# Side-chain substitutions in a nanobody against a RidA family protein

The target is a RidA family protein from Pseudomonadota.

Target sequence: MANVIRKHLHENLEKTVGFCQILRKGDWLFLAGVSTIRPDLTVGMPGDFAAQTEEVYRTISLILEAEGMTLSNIVDELILTTDINALMTVGLDTRKKIFGKHPFPPATGLEVQRLAVPGMMIEVKITALK

Starting nanobody, numbered sequentially rather than by an antibody scheme: QVQLQESGGGLVQAGGSLRLSCAASGGSLSYYDIAWFRQAPGKAREFAAGIEAIGGSTDYEDSVKGRFTISRDNAKNTMYLQMNSLKPEDTAVYYCAAFFSPYSGDIRDPKSLDYWGKGTQVTVSS

The two are predicted to dock like this:
Amino acid sequence: MANVIRKHLHENLEKTVGFCQILRKGDWLFLAGVSTIRPDLTVGMPGDFAAQTEEVYRTISLILEAEGMTLSNIVDELILTTDINALMTVGLDTRKKIFGKHPFPPATGLEVQRLAVPGMMIEVKITALK
Amino acid sequence: QVQLQESGGGLVQAGGSLRLSCAASGGSLSYYDIAWFRQAPGKAREFAAGIEAIGGSTDYEDSVKGRFTISRDNAKNTMYLQMNSLKPEDTAVYYCAAFFSPYSGDIRDPKSLDYWGKGTQVTVSS
């Protein structure tokens, strides 16, 4: 049976906060929510929804590539935002450009009161299958 | 969080070769754009070679193109710079550097590089 393999983007941050960014079991890949959080618990591009969205999906793409996968391997996507209007305009345009020819996954987008760190506007959680 | 350490520098005669290594700890180089920079005495640090995390595209400063080859071995968490046909003008301290690939940055711009090694001296004698 396939072992569970845990990997980290920012190991000290993940240990301090108490989560694992990347979990691989066999053909399955589970990500903790991806955001523009920095190792020092600050937020990259605070208040800039488009820039945060671009970095989030670049991060997801990078993790997928490192696991031998592409955006086509995403089987579930949860998009959490503090600004649903920005998601439904700028966010959708940005996401469409990033996905390109890849099919869109089953996705849920919703607005939340706050994300973990002030200035964080979008967090995306995906599950992938190879 | 990633820590970088260079090795492989030294004294070599013109026309010779060296292979520099950059070993990483505290994080996986597979998530980073990585570059070699060099600094000759009295000059600014300048880009020599870079390799992107996604797609593995390489880029070289014009004066080293065809002579230097950058590569990475993600299993060993190590980047390499193979330097052939060395010239006295290549004498410099060579630094490996990295930034997290999803950040918006320019691998040729030292201000974009978040993590730096301490450097290794390369001296090319006539």
């Amino acid at each position: 049976m396939a072992n569970v393999i845990r990997k980290h983007l920012h190991e000290n941050l993940e240990k301090t906060v108490g989560f694992c960014q990347i979990l691989r079991k066999g053909d399955w890949l589970f990500l903790a929510g991806v955001s523009t959080i920095r190792p020092d618990l600050t937020v990259g591009m605070p208040g800039d929804f488009a820039a945060q969205t671009e970095e989030v999906y670049r991060t997801i793409s990078l993790i997928l590539e490192a696991e031998g996968m592409t955006l086509s391997n995403i089987v579930d996507e949860l998009i959490l935002t503090t600004d649903i209007n920005a998601l439904m305009t700028v966010g959708l345009d940005t996401r469409k450009k990033i996905f390109g020819k890849h099919p869109f996954p089953p996705a849920t987008g919703l607005e939340v009161q706050r994300l973990a760190v002030p200035g964080m506007m979008i967090e995306v959680k995906i599950t992938a299958l190879k | 969080q990633v820590q970088l350490q260079e090795s492989g520098g030294g004294l070599v005669q013109a026309g010779g070769s060296l292979r520099l290594s950059c070993a990483a700890s505290g994080g996986s180089l597979s998530y980073y754009d990585i570059a070699w920079f060099r600094q000759a005495p009295g000059k600014a640090r300048e880009f020599a070679a870079g390799i992107e995390a996604i797609g593995g595209s390489t880029d070289y400063e014009d004066s080293v193109k065809g002579r230097f080859t950058i590569s990475r071995d993600n299993a060993k968490n190590t980047m390499y710079l193979q330097m052939n046909s060395l010239k006295p003008e290549d004498t410099a301290v060579y630094y490996c550097a990295a930034f997290f690939s999803p950040y918006s940055g320019d691998i040729r711009d030292p201000k974009s590089l978040d993590y730096w090694g301490k450097g290794t001296q390369v001296t090319v004698s006539s």

All structures and outcomes here come from computed predictions, and no affinity has been measured.

## 1. Gly55Arg

With Gly55Arg in CDR2, the nanobody is predicted to bind more tightly than the starting design. Gly55 makes a backbone hydrogen bond to Glu65, on a helix of the target. Arg55 loses that bond and only grazes Glu65, so the direct contacts do not explain the gain. A positive charge near the glutamate may provide some attraction, although no salt bridge appears. This variant becomes the reference, the best design so far, on which the next substitution is made.

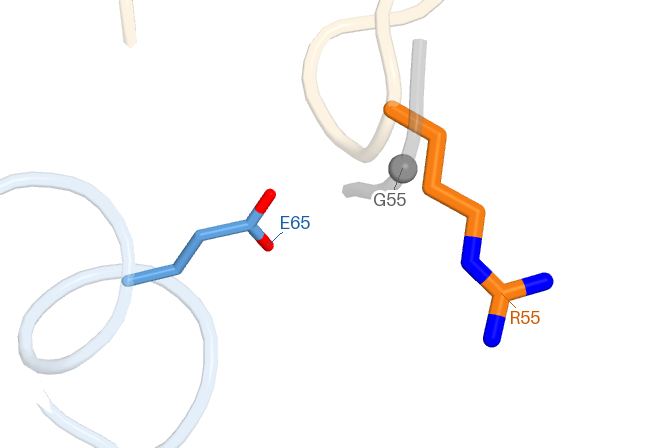
Gly55Arg beside target Glu65, with the old side chain in gray, the new one in orange and target residues in blue. The close-ups each come from a single predicted structure, whose polar contacts are dashed; the text goes by what most predictions agree on, which may be fewer bonds.

## 2. Pro102Gln

Pro102Gln, in CDR3, is predicted to be very harmful. In the reference, Pro102 lies against target Arg58, Thr59 and Leu62, and its backbone hydrogen-bonds to Arg58. With glutamine here, the nanobody can no longer be placed reliably on the target. Proline offers a compact nonpolar ring and restricts the backbone, so a flexible polar replacement may disturb both the packing and the loop shape behind that hydrogen bond. The reference keeps Pro102.

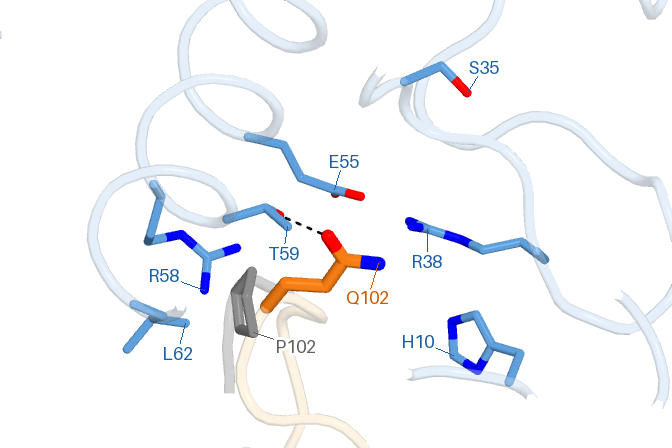
Pro102Gln with target His10, Ser35, Arg38, Glu55, Arg58, Thr59 and Leu62.

## 3. Pro102Asn

The Pro102Asn variant is also predicted to bind far more weakly. Proline's fit against the target helix around Arg58 and Leu62 again gives way to an uncertain binding mode. Asparagine is shorter than glutamine, so excess length alone is an unlikely explanation. Both amides add polarity and remove the ring, which suggests that proline's rigidity or its nonpolar surface is what matters. The substitution is dropped.

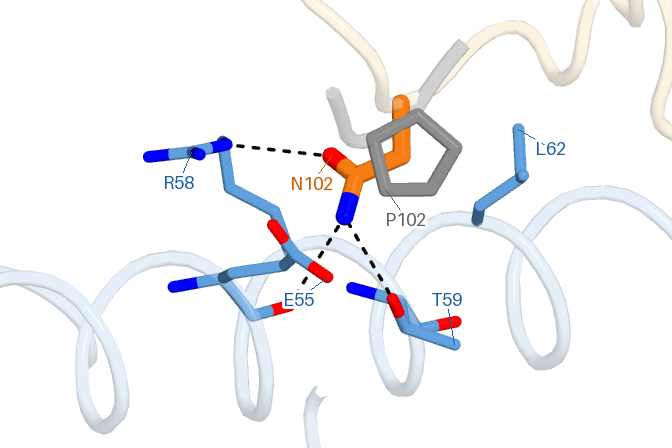
Pro102Asn with target Glu55, Arg58, Thr59 and Leu62.

## 4. Ser101Gly

Ser101Gly, one position earlier in CDR3, is predicted to be harmful. Serine and glycine each make only marginal contact with target Leu62, and the variant even gains a contact between nanobody Ala53 and that leucine. The contacts therefore do not account for the loss. One possibility is that glycine loosens the backbone between Phe100 and Pro102, both of which rest on the target. Ser101 stays.

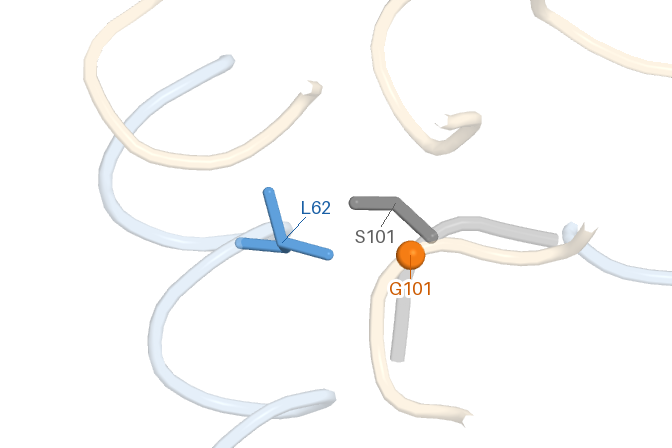
Ser101Gly beside target Leu62.

## 5. Phe100Tyr

Predicted binding is far weaker after Phe100Tyr in CDR3. In the reference, the phenyl ring sits against Leu9 and His10, in a target loop, and against Thr59 on the helix. The tyrosine variant yields no dependable arrangement of the complex. Since the only addition is a hydroxyl group, the site may lack either room for it or a hydrogen-bonding partner to compensate for its burial. The reference is unchanged.

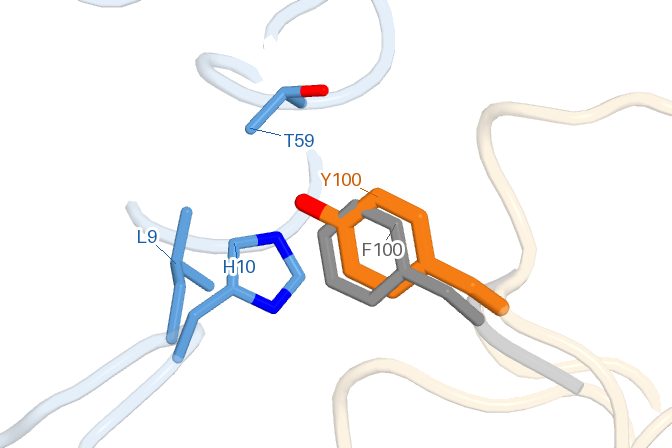
Phe100Tyr with target Leu9, His10 and Thr59.

## 6. Phe100Trp

Phe100Trp is likewise predicted to do severe harm. The contacts of phenylalanine with target Leu9, His10 and Thr59 have no trustworthy counterpart in the variant, whose position on the target is unresolved. Tryptophan remains aromatic, but it is bulkier and carries a polar NH group. Taken with tyrosine, this suggests that the space between the target's loop and helix suits a plain phenyl ring better than a larger, more polar one. Phe100 is retained.

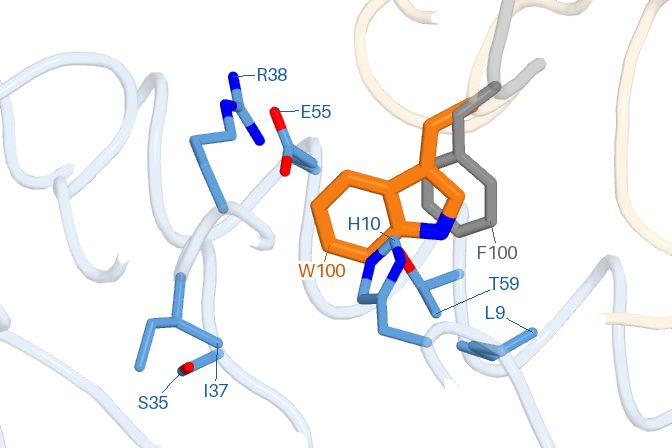
Phe100Trp with target Leu9, His10, Ser35, Ile37, Arg38, Glu55 and Thr59.

## 7. Tyr31Gln

In CDR1, Tyr31Gln gives a nanobody that is predicted to bind much more weakly. Tyr31 covers a hydrophobic patch where target Leu9, from the loop, meets Ile22, from a strand, and Leu62, from the helix. With glutamine, no convincing bound orientation emerges. A narrow chain ending in an amide is probably a poor substitute for a broad aromatic face on these aliphatic residues. The reference keeps its tyrosine.

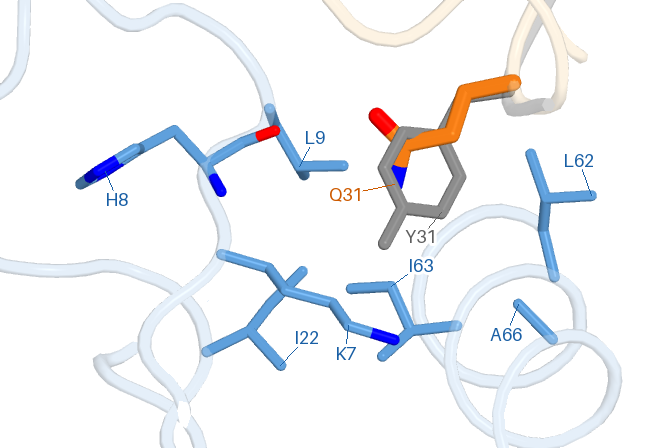
Tyr31Gln, laid onto the earlier design's pose, with target Lys7, His8, Leu9, Ile22, Leu62, Ile63 and Ala66.

## 8. Tyr115Phe

Tyr115Phe, at the end of CDR3, is predicted to be harmful. Tyr115 just brushes Pro39 in a target loop, whereas Phe115 has no consistent contact with the target. So faint a contact is a thin explanation for the result. The missing hydroxyl might instead help to hold CDR3 in shape, but the interface does not establish this. The substitution is not carried forward.

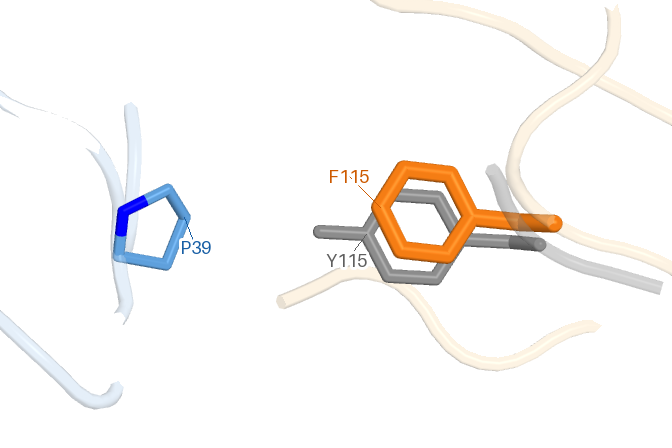
Tyr115Phe near target Pro39.

## 9. Ser104Asp

The CDR3 substitution Ser104Asp is predicted to be harmless, leaving binding about the same. Ser104 scarcely reaches target Arg58, while Asp104 comes to rest against it. Despite the opposite charges, no salt bridge or hydrogen bond appears. Elsewhere, nanobody Phe100 loses its contact with target Thr59, which might offset any benefit. With no clear gain, the reference stands.

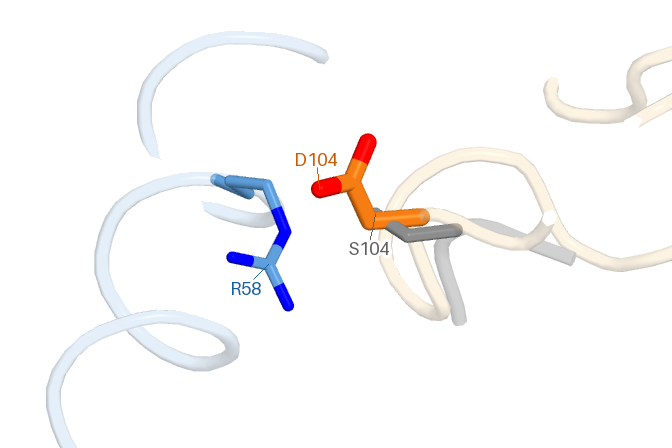
Ser104Asp beside target Arg58.

## 10. Ser104Asn

Ser104Asn makes little difference to predicted binding. Like aspartate, asparagine turns serine's glancing contact with target Arg58 into fuller packing without a hydrogen bond. The nanobody's framework residue Gln1 also picks up a contact with target Pro39. A charged and a neutral side chain of similar length thus fare alike, suggesting that simply touching the arginine adds little. The reference still carries Ser104.

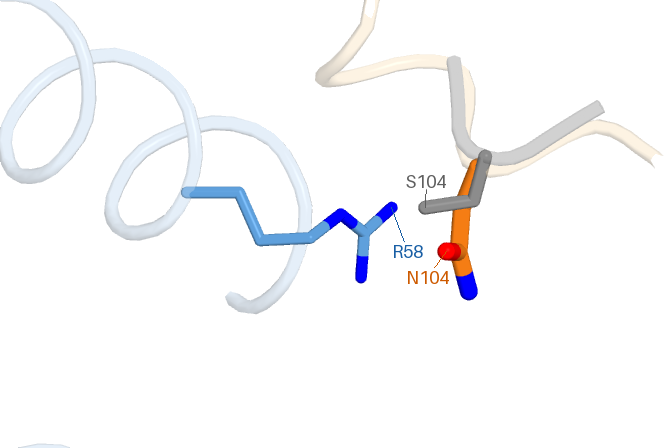
Ser104Asn beside target Arg58.

## 11. Phe100Ile

With Phe100Ile, the nanobody is predicted to bind far more weakly. The ring that meets target Leu9, His10 and Thr59 is gone, and the complex has no well-defined geometry. Isoleucine is nonpolar, so hydrophobicity alone seems insufficient here. Its shorter, branched shape probably cannot fill the space as a flat ring does. Considered with tyrosine and tryptophan, it points to a need for phenylalanine's particular size and shape, and Phe100 remains.

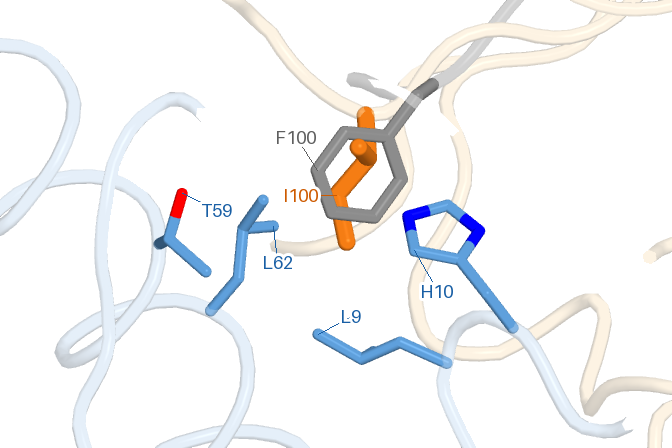
Phe100Ile with target Leu9, His10, Thr59 and Leu62.

## 12. Ser104Gln

Ser104Gln is predicted to be helpful. Where serine hardly meets target Arg58, glutamine both lies against it and forms a hydrogen bond with it. Glutamine has one more methylene group than asparagine or aspartate, and the added reach plausibly lets its amide find a bonding geometry that those shorter residues miss. Length and placement appear to count for more here than a complementary charge. This variant, carrying Arg55 and Gln104, becomes the reference.

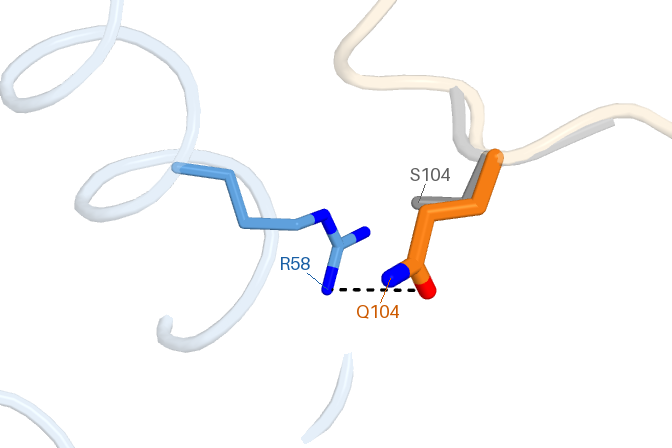
Ser104Gln beside target Arg58.

## 13. Tyr31Lys

Tyr31Lys is predicted to weaken binding greatly. In the current reference, Tyr31 spreads across target Leu9, Ile22, Leu62 and Ile63, while the lysine variant cannot be positioned with any certainty. Lysine has a hydrocarbon stem, but it is slender and ends in a charge that is costly to bury. As with glutamine, the likely problem is the exchange of a broad ring for a flexible, polar-tipped chain on a hydrophobic surface. Tyr31 is kept.

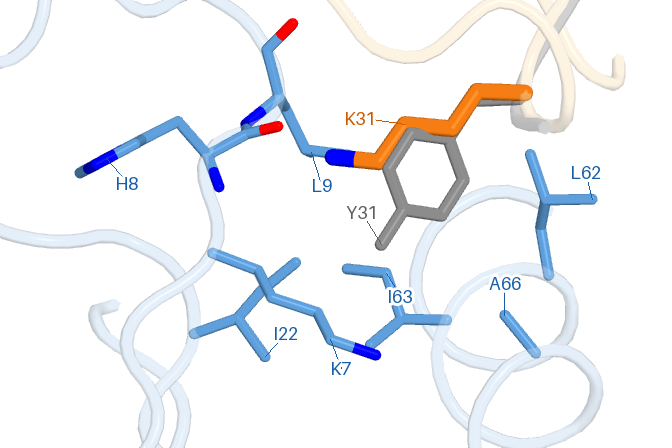
Tyr31Lys, laid onto the earlier design's pose, with target Lys7, His8, Leu9, Ile22, Leu62, Ile63 and Ala66.

## 14. Tyr103Ile

The CDR3 variant Tyr103Ile is predicted to bind more weakly than the reference. Tyr103 spans Arg38, in a target loop, and Glu55, on the helix. Ile103 keeps the contact with Arg38 but no longer reaches Glu55. Tyrosine's length and polar tip probably suit this charged part of the surface better than a short aliphatic side chain does. The substitution is set aside.

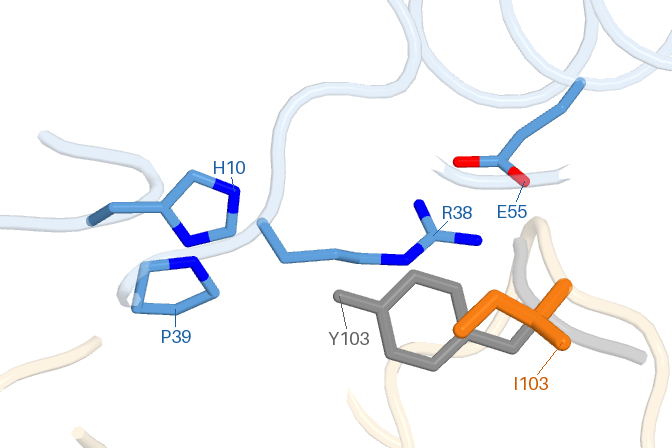
Tyr103Ile with target His10, Arg38, Pro39 and Glu55.

## 15. Phe100Ile

Made on the reference that now includes Gln104, Phe100Ile is again predicted to be very harmful. Phe100 contacts target Leu9 and Thr59 in this background, and replacing it once more leaves the binding mode undetermined. The added hydrogen bond to target Arg58 apparently cannot make up for the loss of the ring. The reference keeps Phe100.

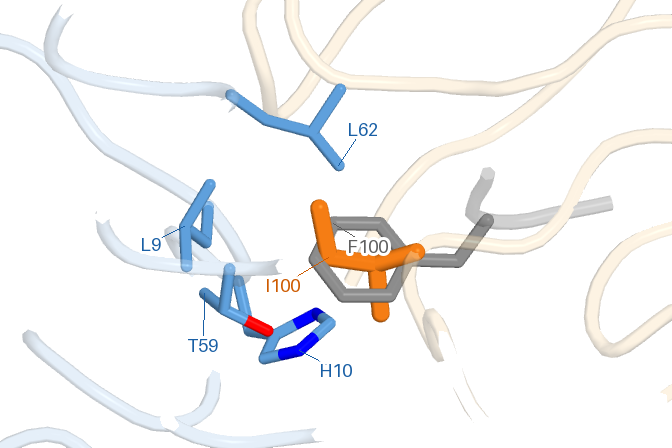
Phe100Ile in the Gln104 background, with target Leu9, His10, Thr59 and Leu62.

## 16. Ile54Leu

Ile54Leu, in CDR2, is predicted to make the nanobody bind more tightly. Both residues lie along the target helix against Leu62, Glu65 and Ala66, so a change of partners does not explain the gain. Leucine has the same size and similar hydrophobicity but branches farther from the backbone, which may let it settle more comfortably on the same surface. The substitution is carried forward.

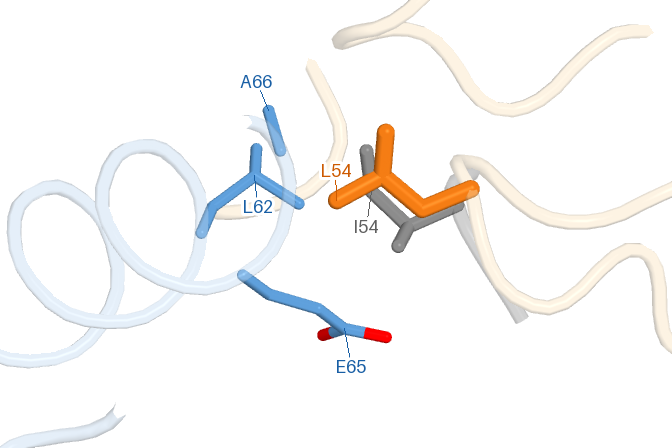
Ile54Leu with target Leu62, Glu65 and Ala66.

## The final design and what the target favors

The best design overall combines Gly55Arg, Ser104Gln and Ile54Leu. It is predicted to bind much more tightly than the starting nanobody, although confidence in its modelled interface is only moderate.

Final sequence: QVQLQESGGGLVQAGGSLRLSCAASGGSLSYYDIAWFRQAPGKAREFAAGIEALRGSTDYEDSVKGRFTISRDNAKNTMYLQMNSLKPEDTAVYYCAAFFSPYQGDIRDPKSLDYWGKGTQVTVSS

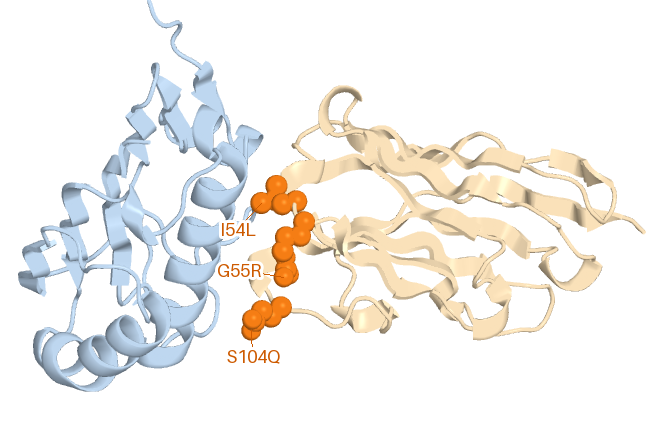
The whole final complex, with the target in pale blue, the nanobody in pale orange and the side chains that differ from the start as orange spheres.

The predictions favor a binder that covers the target's hydrophobic surface with closely fitting rings. Nanobody position 31 calls for a broad side chain such as tyrosine over target Leu9, Ile22, Leu62 and Ile63. Position 100 favors phenylalanine against Leu9 and Thr59. Position 102 favors proline, which rests on Arg58, Thr59 and Leu62 and hydrogen-bonds to Arg58 through its backbone.

Around this core, the predictions favor Tyr103 spanning target Arg38 and Glu55, a glutamine at 104 that can hydrogen-bond to Arg58, and leucine at 54 along Leu62, Glu65 and Ala66. Arginine is preferred to glycine at 55, though it is not among the main contacts of the final interface. Nanobody Gln1 hydrogen-bonds to target Asn12 and touches Pro39, but its importance is untested.

Above all, the predictions argue against flexible polar residues at 31 and 102, and against enlarging or removing the phenyl ring at 100. They also disfavor isoleucine at 103, and they favor keeping Ser101 and Tyr115 even though both make little contact with the target.